# Substitutions in a minibinder against a Streptomyces cell division protein

The target is a cell division protein from Streptomyces, or possibly one domain of it.

Target sequence: MSVVEQHARAHIFTEDVPDDVGAVPVVLRYDSLQDPRAVMVDLPGPHEWTFPRSLLEQGLRAPAGSGDVRVWPCGRVQAVIEFHSTRGVSVVQLDTKAVLRFLKRTYRASPAAVAHG

Starting binder sequence: MSNKSKKEALERRRRYLKRLLQFIKIGLKDDAPEETVDELQMLIDLVDDSDDPDKVVDEVLEFIRENWGEQRYQVLKHIVDRLVN

Folding the sequences together gives this model.
């Protein structure tokens, strides 16, 4: 299966809308037939973000950024993703375990897994 | 600008900054003793009545620096700077 969907719960802060809700559902998505090097994050609203999988990998270890997306580890158990748009900045806190599980599933669906690279 | 309009702007700033600080607390609460997290919440609550809520944010960030360390402080300071400036 070329498509991976990992459901998770996240805390989201948006600059343009005051929300005081708790954790909300988000979806991490990968489709090797569309772009084997990219991942997608679906946020409520709805908002969809596409960025390099390598950024997510790098950002779990140390702060990393590419274009409108930045990723940081926050302590041992949280990853933080910052999204920049014309509407403002959104900051998302996710469990690191959910992100790692997603990445592992994408490797199984990736063309690189066949090549053993 | 009317006094009513200035009070409404201050109240909006208080709510925004409190929401930001509560969001930050979510990422910190599992990494510290309960009494430290309770003290963090007490500092966050000062936003509700502050005439200068941005200064309260600075005080909260300094408390985070002291209790969660420099690396955590620098990440959270960066996020605050992006969202408050």
């Amino acid at each position: 299966m070329s498509v991976v969907e990992q459901h998770a719960r996240a805390h989201i802060f948006t600059e343009d809308v005051p929300d005081d809700v708790g954790a909300v559902p988000v979806v991490l998505r990968y489709d090797s037939l569309q772009d084997p090097r990219a991942v997608m994050v679906d946020l409520p609203g709805p908002h969809e973000w596409t960025f390099p999988r390598s950024l997510l990998e790098q950002g779990l270890r140390a702060p990393a950024g590419s274009g409108d997306v930045r990723v940081w580890p926050c302590g041992r158990v949280q990853a933080v993703i910052e999204f920049h748009s014309t509407r403002g900045v959104s900051v998302v806190q996710l469990d690191t375990k959910a992100v790692l599980r997603f990445l592992k599933r994408t490797y199984r669906a990736s063309p690189a897994a066949v090549a053993h690279g | 600008m009317s006094n009513k309009s200035k009070k409404e702007a201050l109240e909006r700033r208080r709510r925004y900054l409190k929401r930001l600080l509560q969001f930050i607390k979510i990422g910190l609460k599992d990494d510290a003793p309960e009494e430290t997290v309770d003290e963090l919440q007490m500092l966050i609550d000062l936003v509700d009545d502050s005439d200068d809520p941005d200064k309260v944010v600075d005080e909260v960030l300094e408390f985070i620096r002291e209790n969660w360390g420099e690396q955590r402080y620098q990440v959270l300071k960066h996020i605050v700077d992006r969202l408050v400036n």

All structures and outcomes described here are computed, and none has been measured.

## V75Q

V75Q ranks far higher than the starting design. In binder helix 4, Val75 rests against target Trp72. Glutamine keeps that contact, reaches target Pro63 and forms a hydrogen bond with target Arg70. Its advantage may come from a longer side chain that lies along the aromatic ring while offering a polar tip.

Elsewhere, binder Asp30 and Leu76 meet target Val77 and Trp72, respectively, while the losses include a salt bridge from binder Arg82 to target Glu82. This variant becomes the parent, the design on which further substitutions are made.

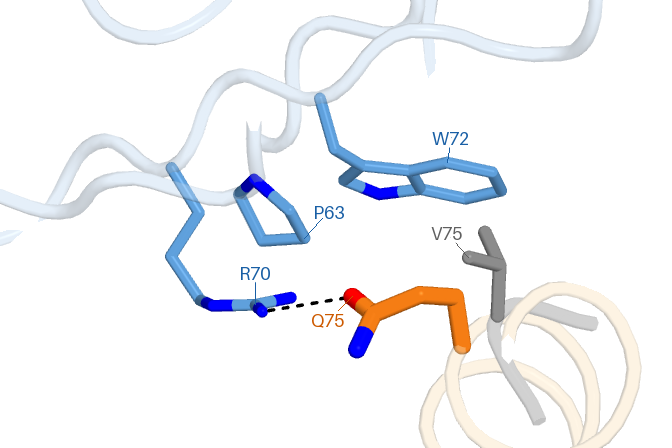
V75Q beside target Pro63, Arg70 and Trp72, with the old side chain in gray, the new one in orange and target residues in blue. Only one of the repeated predictions is pictured each time, with dashes for its possible hydrogen bonds; the description keeps to bonds found in a majority of the models.

## G27Q+R72V

Together, G27Q+R72V are expected to reduce affinity sharply, and neither is kept. In binder helix 1, the Gly27 backbone hydrogen-bonds to target Gln93, whereas glutamine simply packs against that residue. In helix 4, replacing Arg72 with valine turns packing on target Cys74 into a glancing contact. Binder Arg19 also loses its hydrogen bonds to the backbone of target Thr14 and Val17. With both substitutions made at once, the cost cannot be assigned to either.

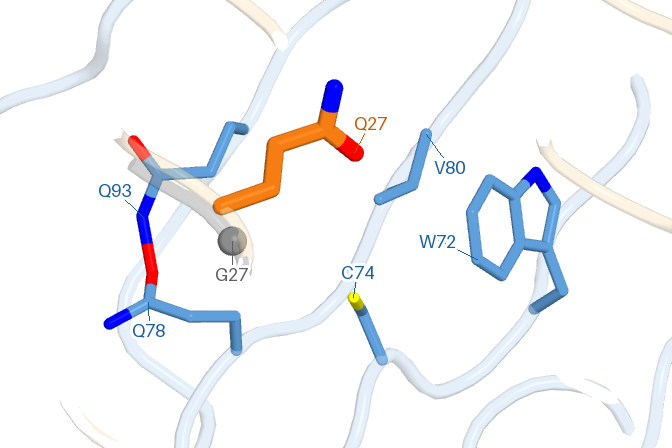
G27Q with target Trp72, Cys74, Gln78, Val80 and Gln93.

## L76M

The L76M variant ranks lower than the parent and is set aside. Leu76, in binder helix 4, lies against target Trp72, but methionine only grazes target Cys74. Its binder neighbor Gln75 lets go of target Pro63 and Arg70, although binder His78 gains hydrogen bonds to target Arg70 and Glu82. Branched leucine may seat this part of the helix better than the more flexible methionine.

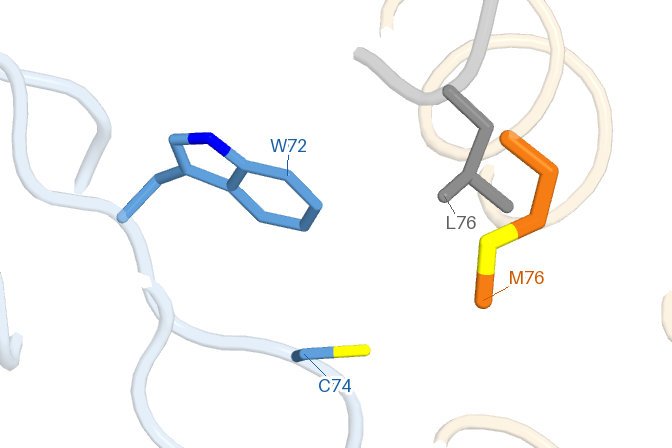
L76M near target Trp72 and Cys74.

## L20V+I26L

With L20V+I26L, the design ranks far lower, so the parent stands. Both helix 1 positions keep their partners: binder residue 20 still touches target Phe13, and residue 26 still touches target His11. The hydrogen bond from binder Gln75 to target Arg70 disappears, but the contacts do little to explain so large a drop. Valine is shorter than leucine, and leucine branches differently from isoleucine, so either substitution could loosen the fit.

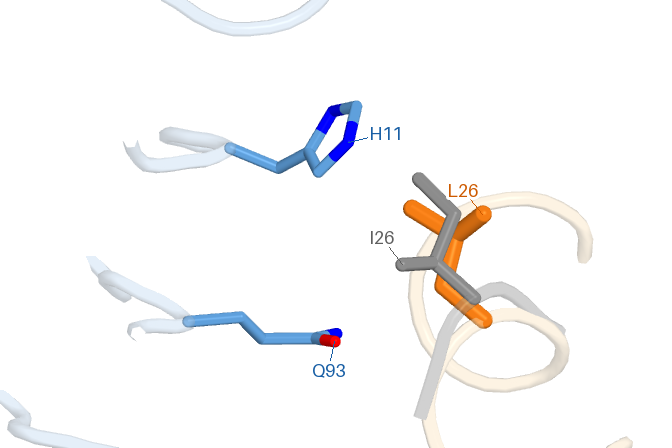
I26L, one substitution of the pair, with target His11 and Gln93.

## L20A

L20A is expected to reduce affinity greatly and is not carried forward. Alanine remains in contact with target Phe13, and binder Gln75 again loses its bond to target Arg70. A methyl group covers much less of an aromatic ring than leucine does, which probably accounts for the penalty. Position 20 is therefore sensitive in its own right, though this does not clear I26L of a role in the previous result.

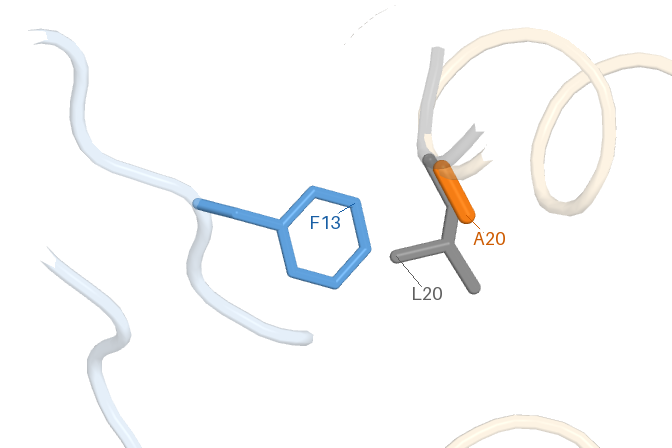
L20A against target Phe13.

## R82L+L83F

The double substitution R82L+L83F ranks higher and becomes the new parent. Near the end of binder helix 4, Leu83 packs only against target Phe13, while phenylalanine also reaches target Thr14, Val89 and Val91. Binder position 82 makes only marginal contact as either arginine or leucine.

Binder Ile26 gains contact with target Gln93, and binder His78 bonds to target Glu82. In exchange, binder Gln75 loses target Pro63 and Arg70, and binder Leu76 leaves target Trp72, so those contacts appear dispensable. A larger ring filling a mostly nonpolar patch is a plausible source of the gain, but this variant does not separate the substitutions.

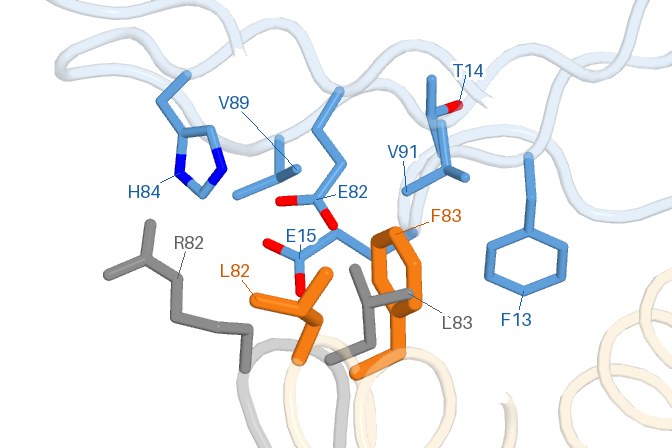
R82L+L83F among target Phe13, Thr14, Glu15, Glu82, His84, Val89 and Val91.

## R19K

R19K leaves the ranking about where it was. Arg19, in binder helix 1, lies against target Phe13, Val17, Asp19 and Asp20 and donates hydrogen bonds to the backbone of target Thr14 and Val17. Lysine lacks those bonds but still touches Val17 and forms a salt bridge with Asp19. Charge pairing with this acidic target loop may make up for what is lost. The parent keeps arginine.

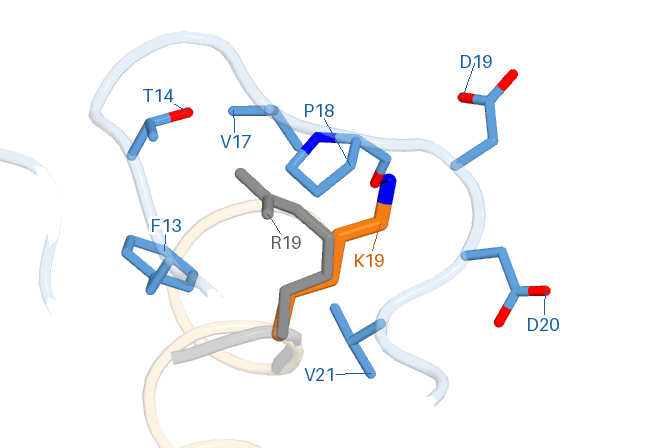
R19K alongside target Phe13, Thr14 and the stretch from Val17 to Val21.

## Y16K

Little change in affinity is expected from Y16K. In binder helix 1, Tyr16 contacts target Phe13 and Glu15. Lysine gives up Phe13 and forms a salt bridge with Glu15, while binder Arg19 gains one with target Asp19. This looks like an even trade of aromatic packing for electrostatic attraction, and tyrosine stays.

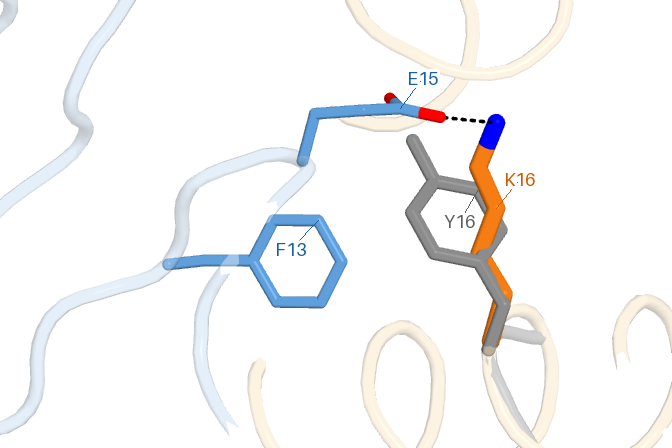
Y16K with target Phe13 and Glu15.

## I79A

I79A ranks lower than the parent and is dropped. At this helix 4 position, isoleucine and alanine both touch target Trp72, but alanine presumably buries less of the ring. Binder Arg19 also loses its packing against target Val17. New contacts from binder Leu76, His78 and Leu82 evidently do not compensate, which shows that added contacts need not mean a better fit.

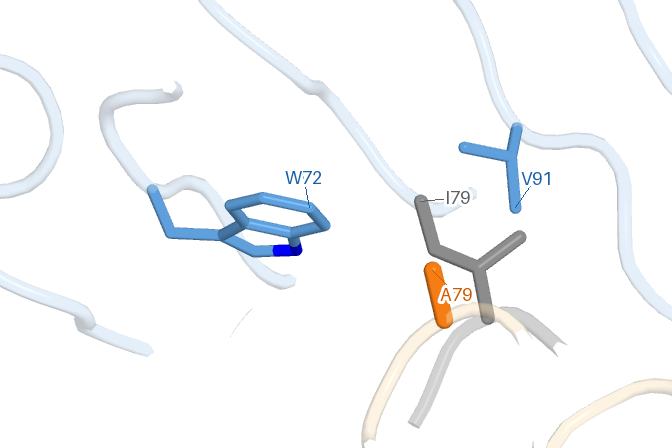
I79A near target Trp72 and Val91.

## F83K

A large reduction in affinity is predicted for F83K. Binder Phe83 spans target Phe13, Thr14, Val89 and Val91, whereas lysine leaves that patch and merely brushes target Glu15. Binder Leu82 picks up target Glu82 and Val89, and binder Ile26 loses target Gln93. Burying a charge is costly, so lysine is probably a poor match for this largely nonpolar surface. Phenylalanine is retained.

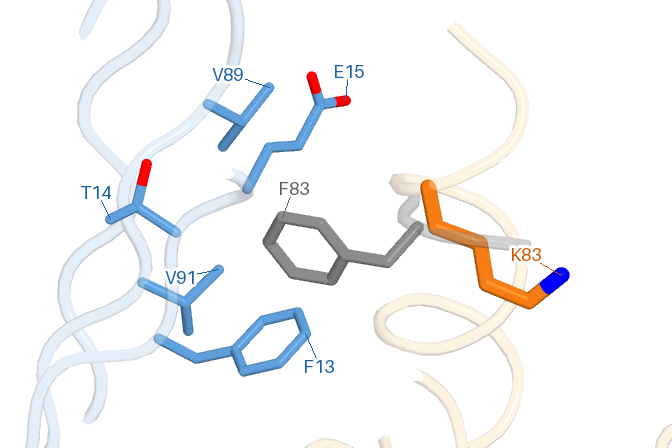
F83K with target Phe13, Thr14, Glu15, Val89 and Val91.

## F23T

The F23T variant ranks far lower, leaving the parent unchanged. From binder helix 1, Phe23 reaches across the target's strands to His11, Ile12, Phe13, Val91 and Gln93. Threonine preserves the backbone hydrogen bond to Gln93 but packs only against Phe13. Since that bond survives, the penalty most likely reflects the loss of the broad ring.

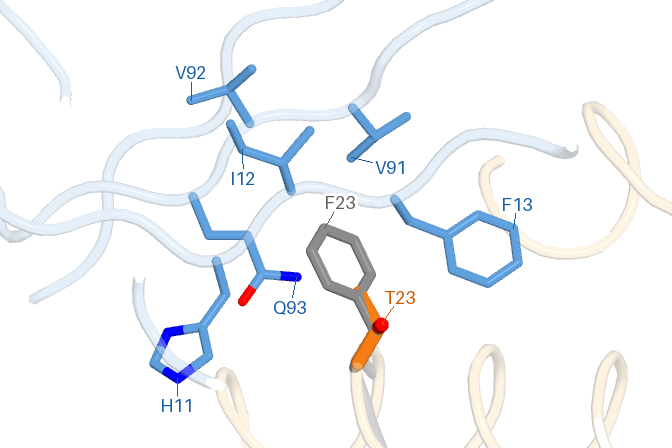
F23T facing target His11 to Phe13 and Val91 to Gln93.

## I26V

I26V ranks about level with the parent and is not adopted. Binder Ile26 touches target His11 and Gln93, while valine, one carbon smaller, keeps only His11. Both side chains branch at the beta carbon, so valine may preserve the part of the shape that matters. The extra reach to Gln93 seems to contribute little.

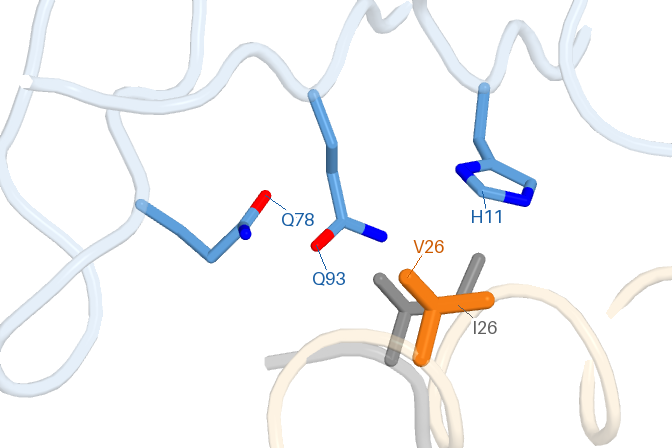
I26V beside target His11, Gln78 and Gln93.

## F23N

F23N is expected to reduce affinity severely and is discarded. The binder cannot be placed on the target with confidence, so there are no new contacts to interpret. Asparagine is small and polar, and it probably cannot replace the packing of binder Phe23 across target His11, Ile12, Phe13, Val91 and Gln93. That reading agrees with the threonine result.

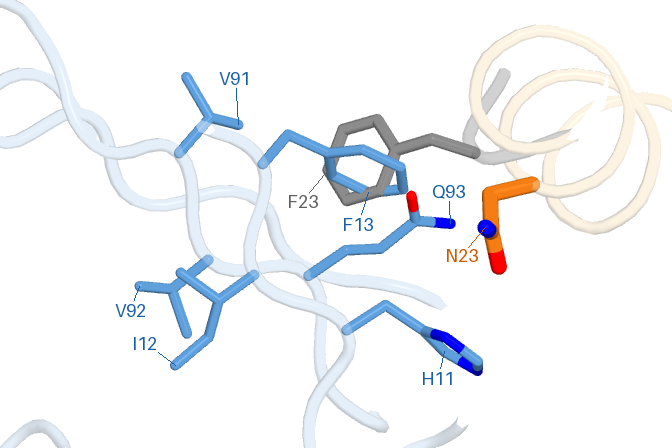
F23N with target His11, Ile12, Phe13, Val91, Val92 and Gln93.

## L20W

With L20W, the design ranks far lower, and leucine stays. In the parent, binder Leu20 sits against target Phe13, but the tryptophan variant yields no reliable bound arrangement. Its bulky indole may not fit the available space. Taken with L20A, this suggests that the position needs a particular size as well as nonpolar character.

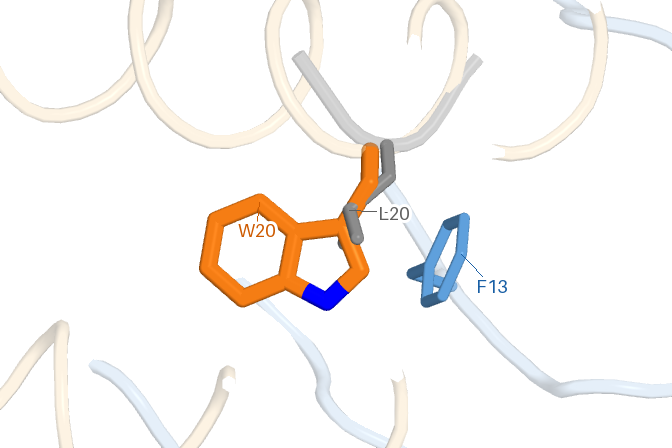
L20W and target Phe13.

## R19V+F23R

R19V+F23R ranks far lower than the parent and is rejected. How this variant would sit on the target is uncertain. Valine cannot supply the side-chain hydrogen bonds that binder Arg19 offers the target loop, and arginine puts a charge where binder Phe23 covers target Phe13 and Val91. The other position 23 variants suggest that F23R could be enough to explain the drop, but neither substitution is tested alone.

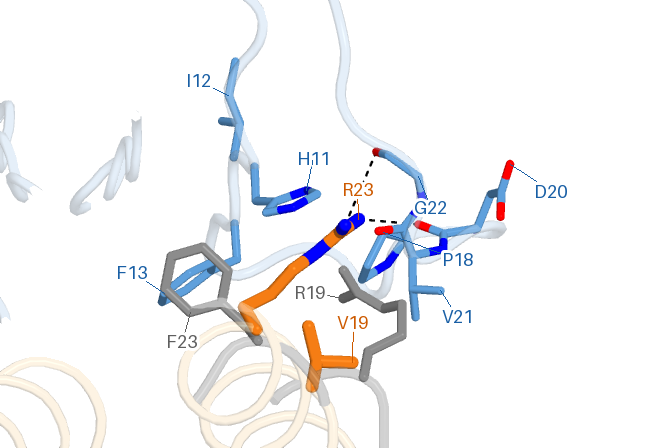
R19V+F23R with target His11 to Phe13, Pro18 and Asp20 to Gly22.

## G27L

G27L is expected to enhance affinity and is carried into the parent. Lacking a side chain, binder Gly27 only skims target Cys74, Gln78 and Gln93. Leucine packs against Cys74 and Gln93, and the binder backbone at positions 26 and 27 now hydrogen-bonds to Gln78. Binder Phe23 loses its backbone bond to target Gln93, and binder Arg19 its packing on target Val17.

Leucine probably fills unused space, and it may also steady helix 1, since it favors helices more than glycine does. The earlier G27Q variant is not a clean comparison, because it includes R72V and has a different parent.

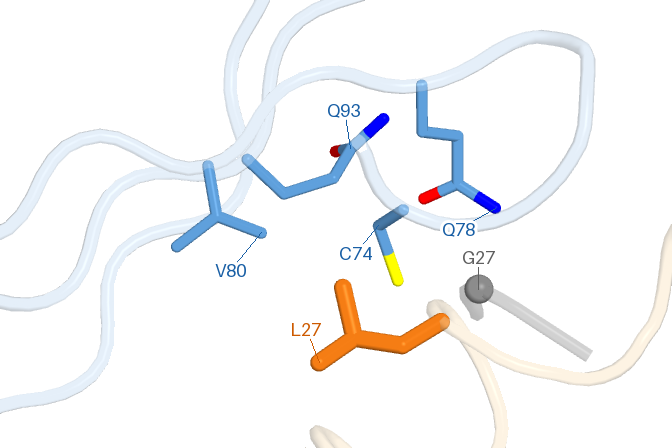
G27L among target Cys74, Gln78, Val80 and Gln93.

## F83I

The F83I variant ranks lower and is not kept. Isoleucine holds on to target Phe13 but loses target Thr14, Val89 and Val91, while binder Leu82 gains contact with target Glu82. Like the original leucine, isoleucine seems too small to span the patch. Because Leu82 is present on both sides of this comparison, the result supports a contribution from Phe83 itself.

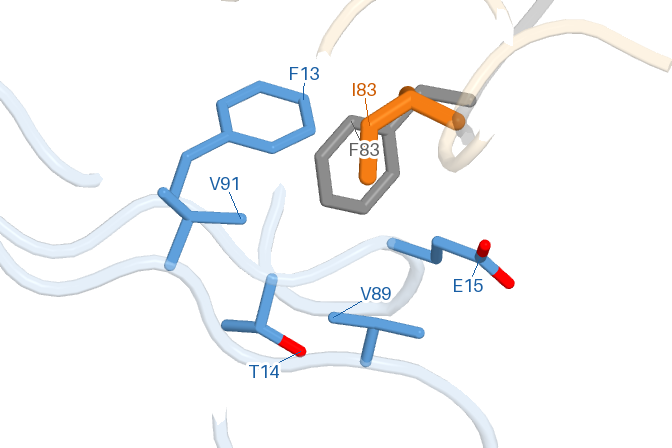
F83I near target Phe13, Thr14, Glu15, Val89 and Val91.

## R72Q

Predicted affinity is essentially unchanged by R72Q. In this parent, binder Arg72 makes only light contact with target Cys74 and Gly75, and glutamine does the same. Binder Asp31 gains a hydrogen bond to the backbone of target Arg76 without evident benefit. A positive charge at binder position 72 appears unnecessary, though the parent retains arginine.

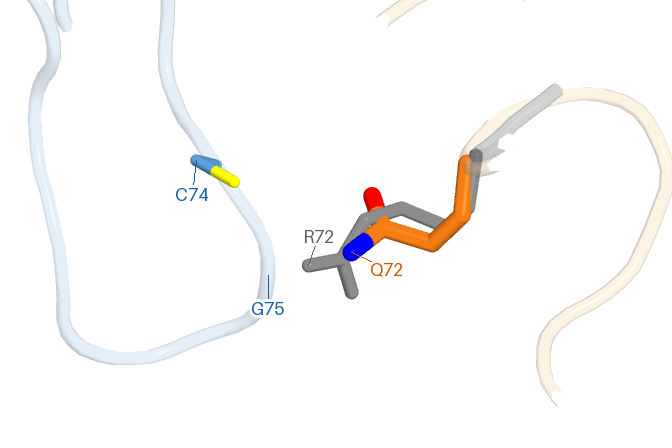
R72Q next to target Cys74 and Gly75.

## K4L

K4L ranks about the same as the parent and is left out. Position 4 lies near the start of binder helix 1, where neither lysine nor leucine makes a consistent contact with the target. A neutral result fits a site away from the interface.

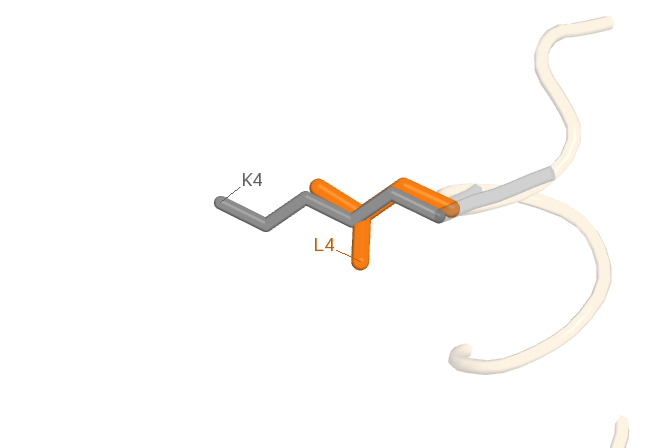
K4L, with no target residue close enough to be drawn.

## The design with V75Q+R82L+L83F+G27L

The best design of the series carries V75Q, R82L, L83F and G27L. It ranks far higher than the starting design, and its interface is predicted with confidence.

Final binder sequence: MSNKSKKEALERRRRYLKRLLQFIKILLKDDAPEETVDELQMLIDLVDDSDDPDKVVDEVLEFIRENWGEQRYQQLKHIVDLFVN

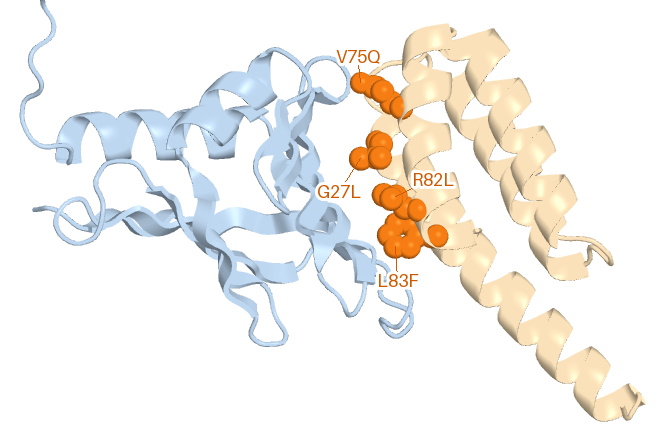
The whole final complex, with the target in pale blue, the binder in pale orange and side chains that differ from the start as orange spheres.

## What this target wants from a binder

The predictions favor well-fitted nonpolar side chains over the target's strands, especially around target Phe13 and Val91. Binder Phe23 and Phe83 provide broad aromatic coverage there, and Leu20 supplies a medium-sized contact. Binder position 27 favors leucine over glycine against target Cys74 and Gln93, while position 26 accepts isoleucine or valine against target His11. At target Trp72, the preferred partners are isoleucine at binder position 79 and glutamine at 75, which in the final design hydrogen-bonds to the backbone of target Pro73.

The edges allow more freedom. Facing the target's acidic loop, binder position 19 takes arginine or lysine, and position 16 takes tyrosine or lysine. Binder position 72 tolerates glutamine, and the separate value of Leu82 remains unresolved.

The changes to avoid in the binder, according to these predictions, are small polar residues at 23, a much smaller or larger residue at 20, lysine or a smaller aliphatic residue at 83, alanine at 79 and methionine at 76. At the center of this interface, size and shape appear to matter alongside hydrophobicity.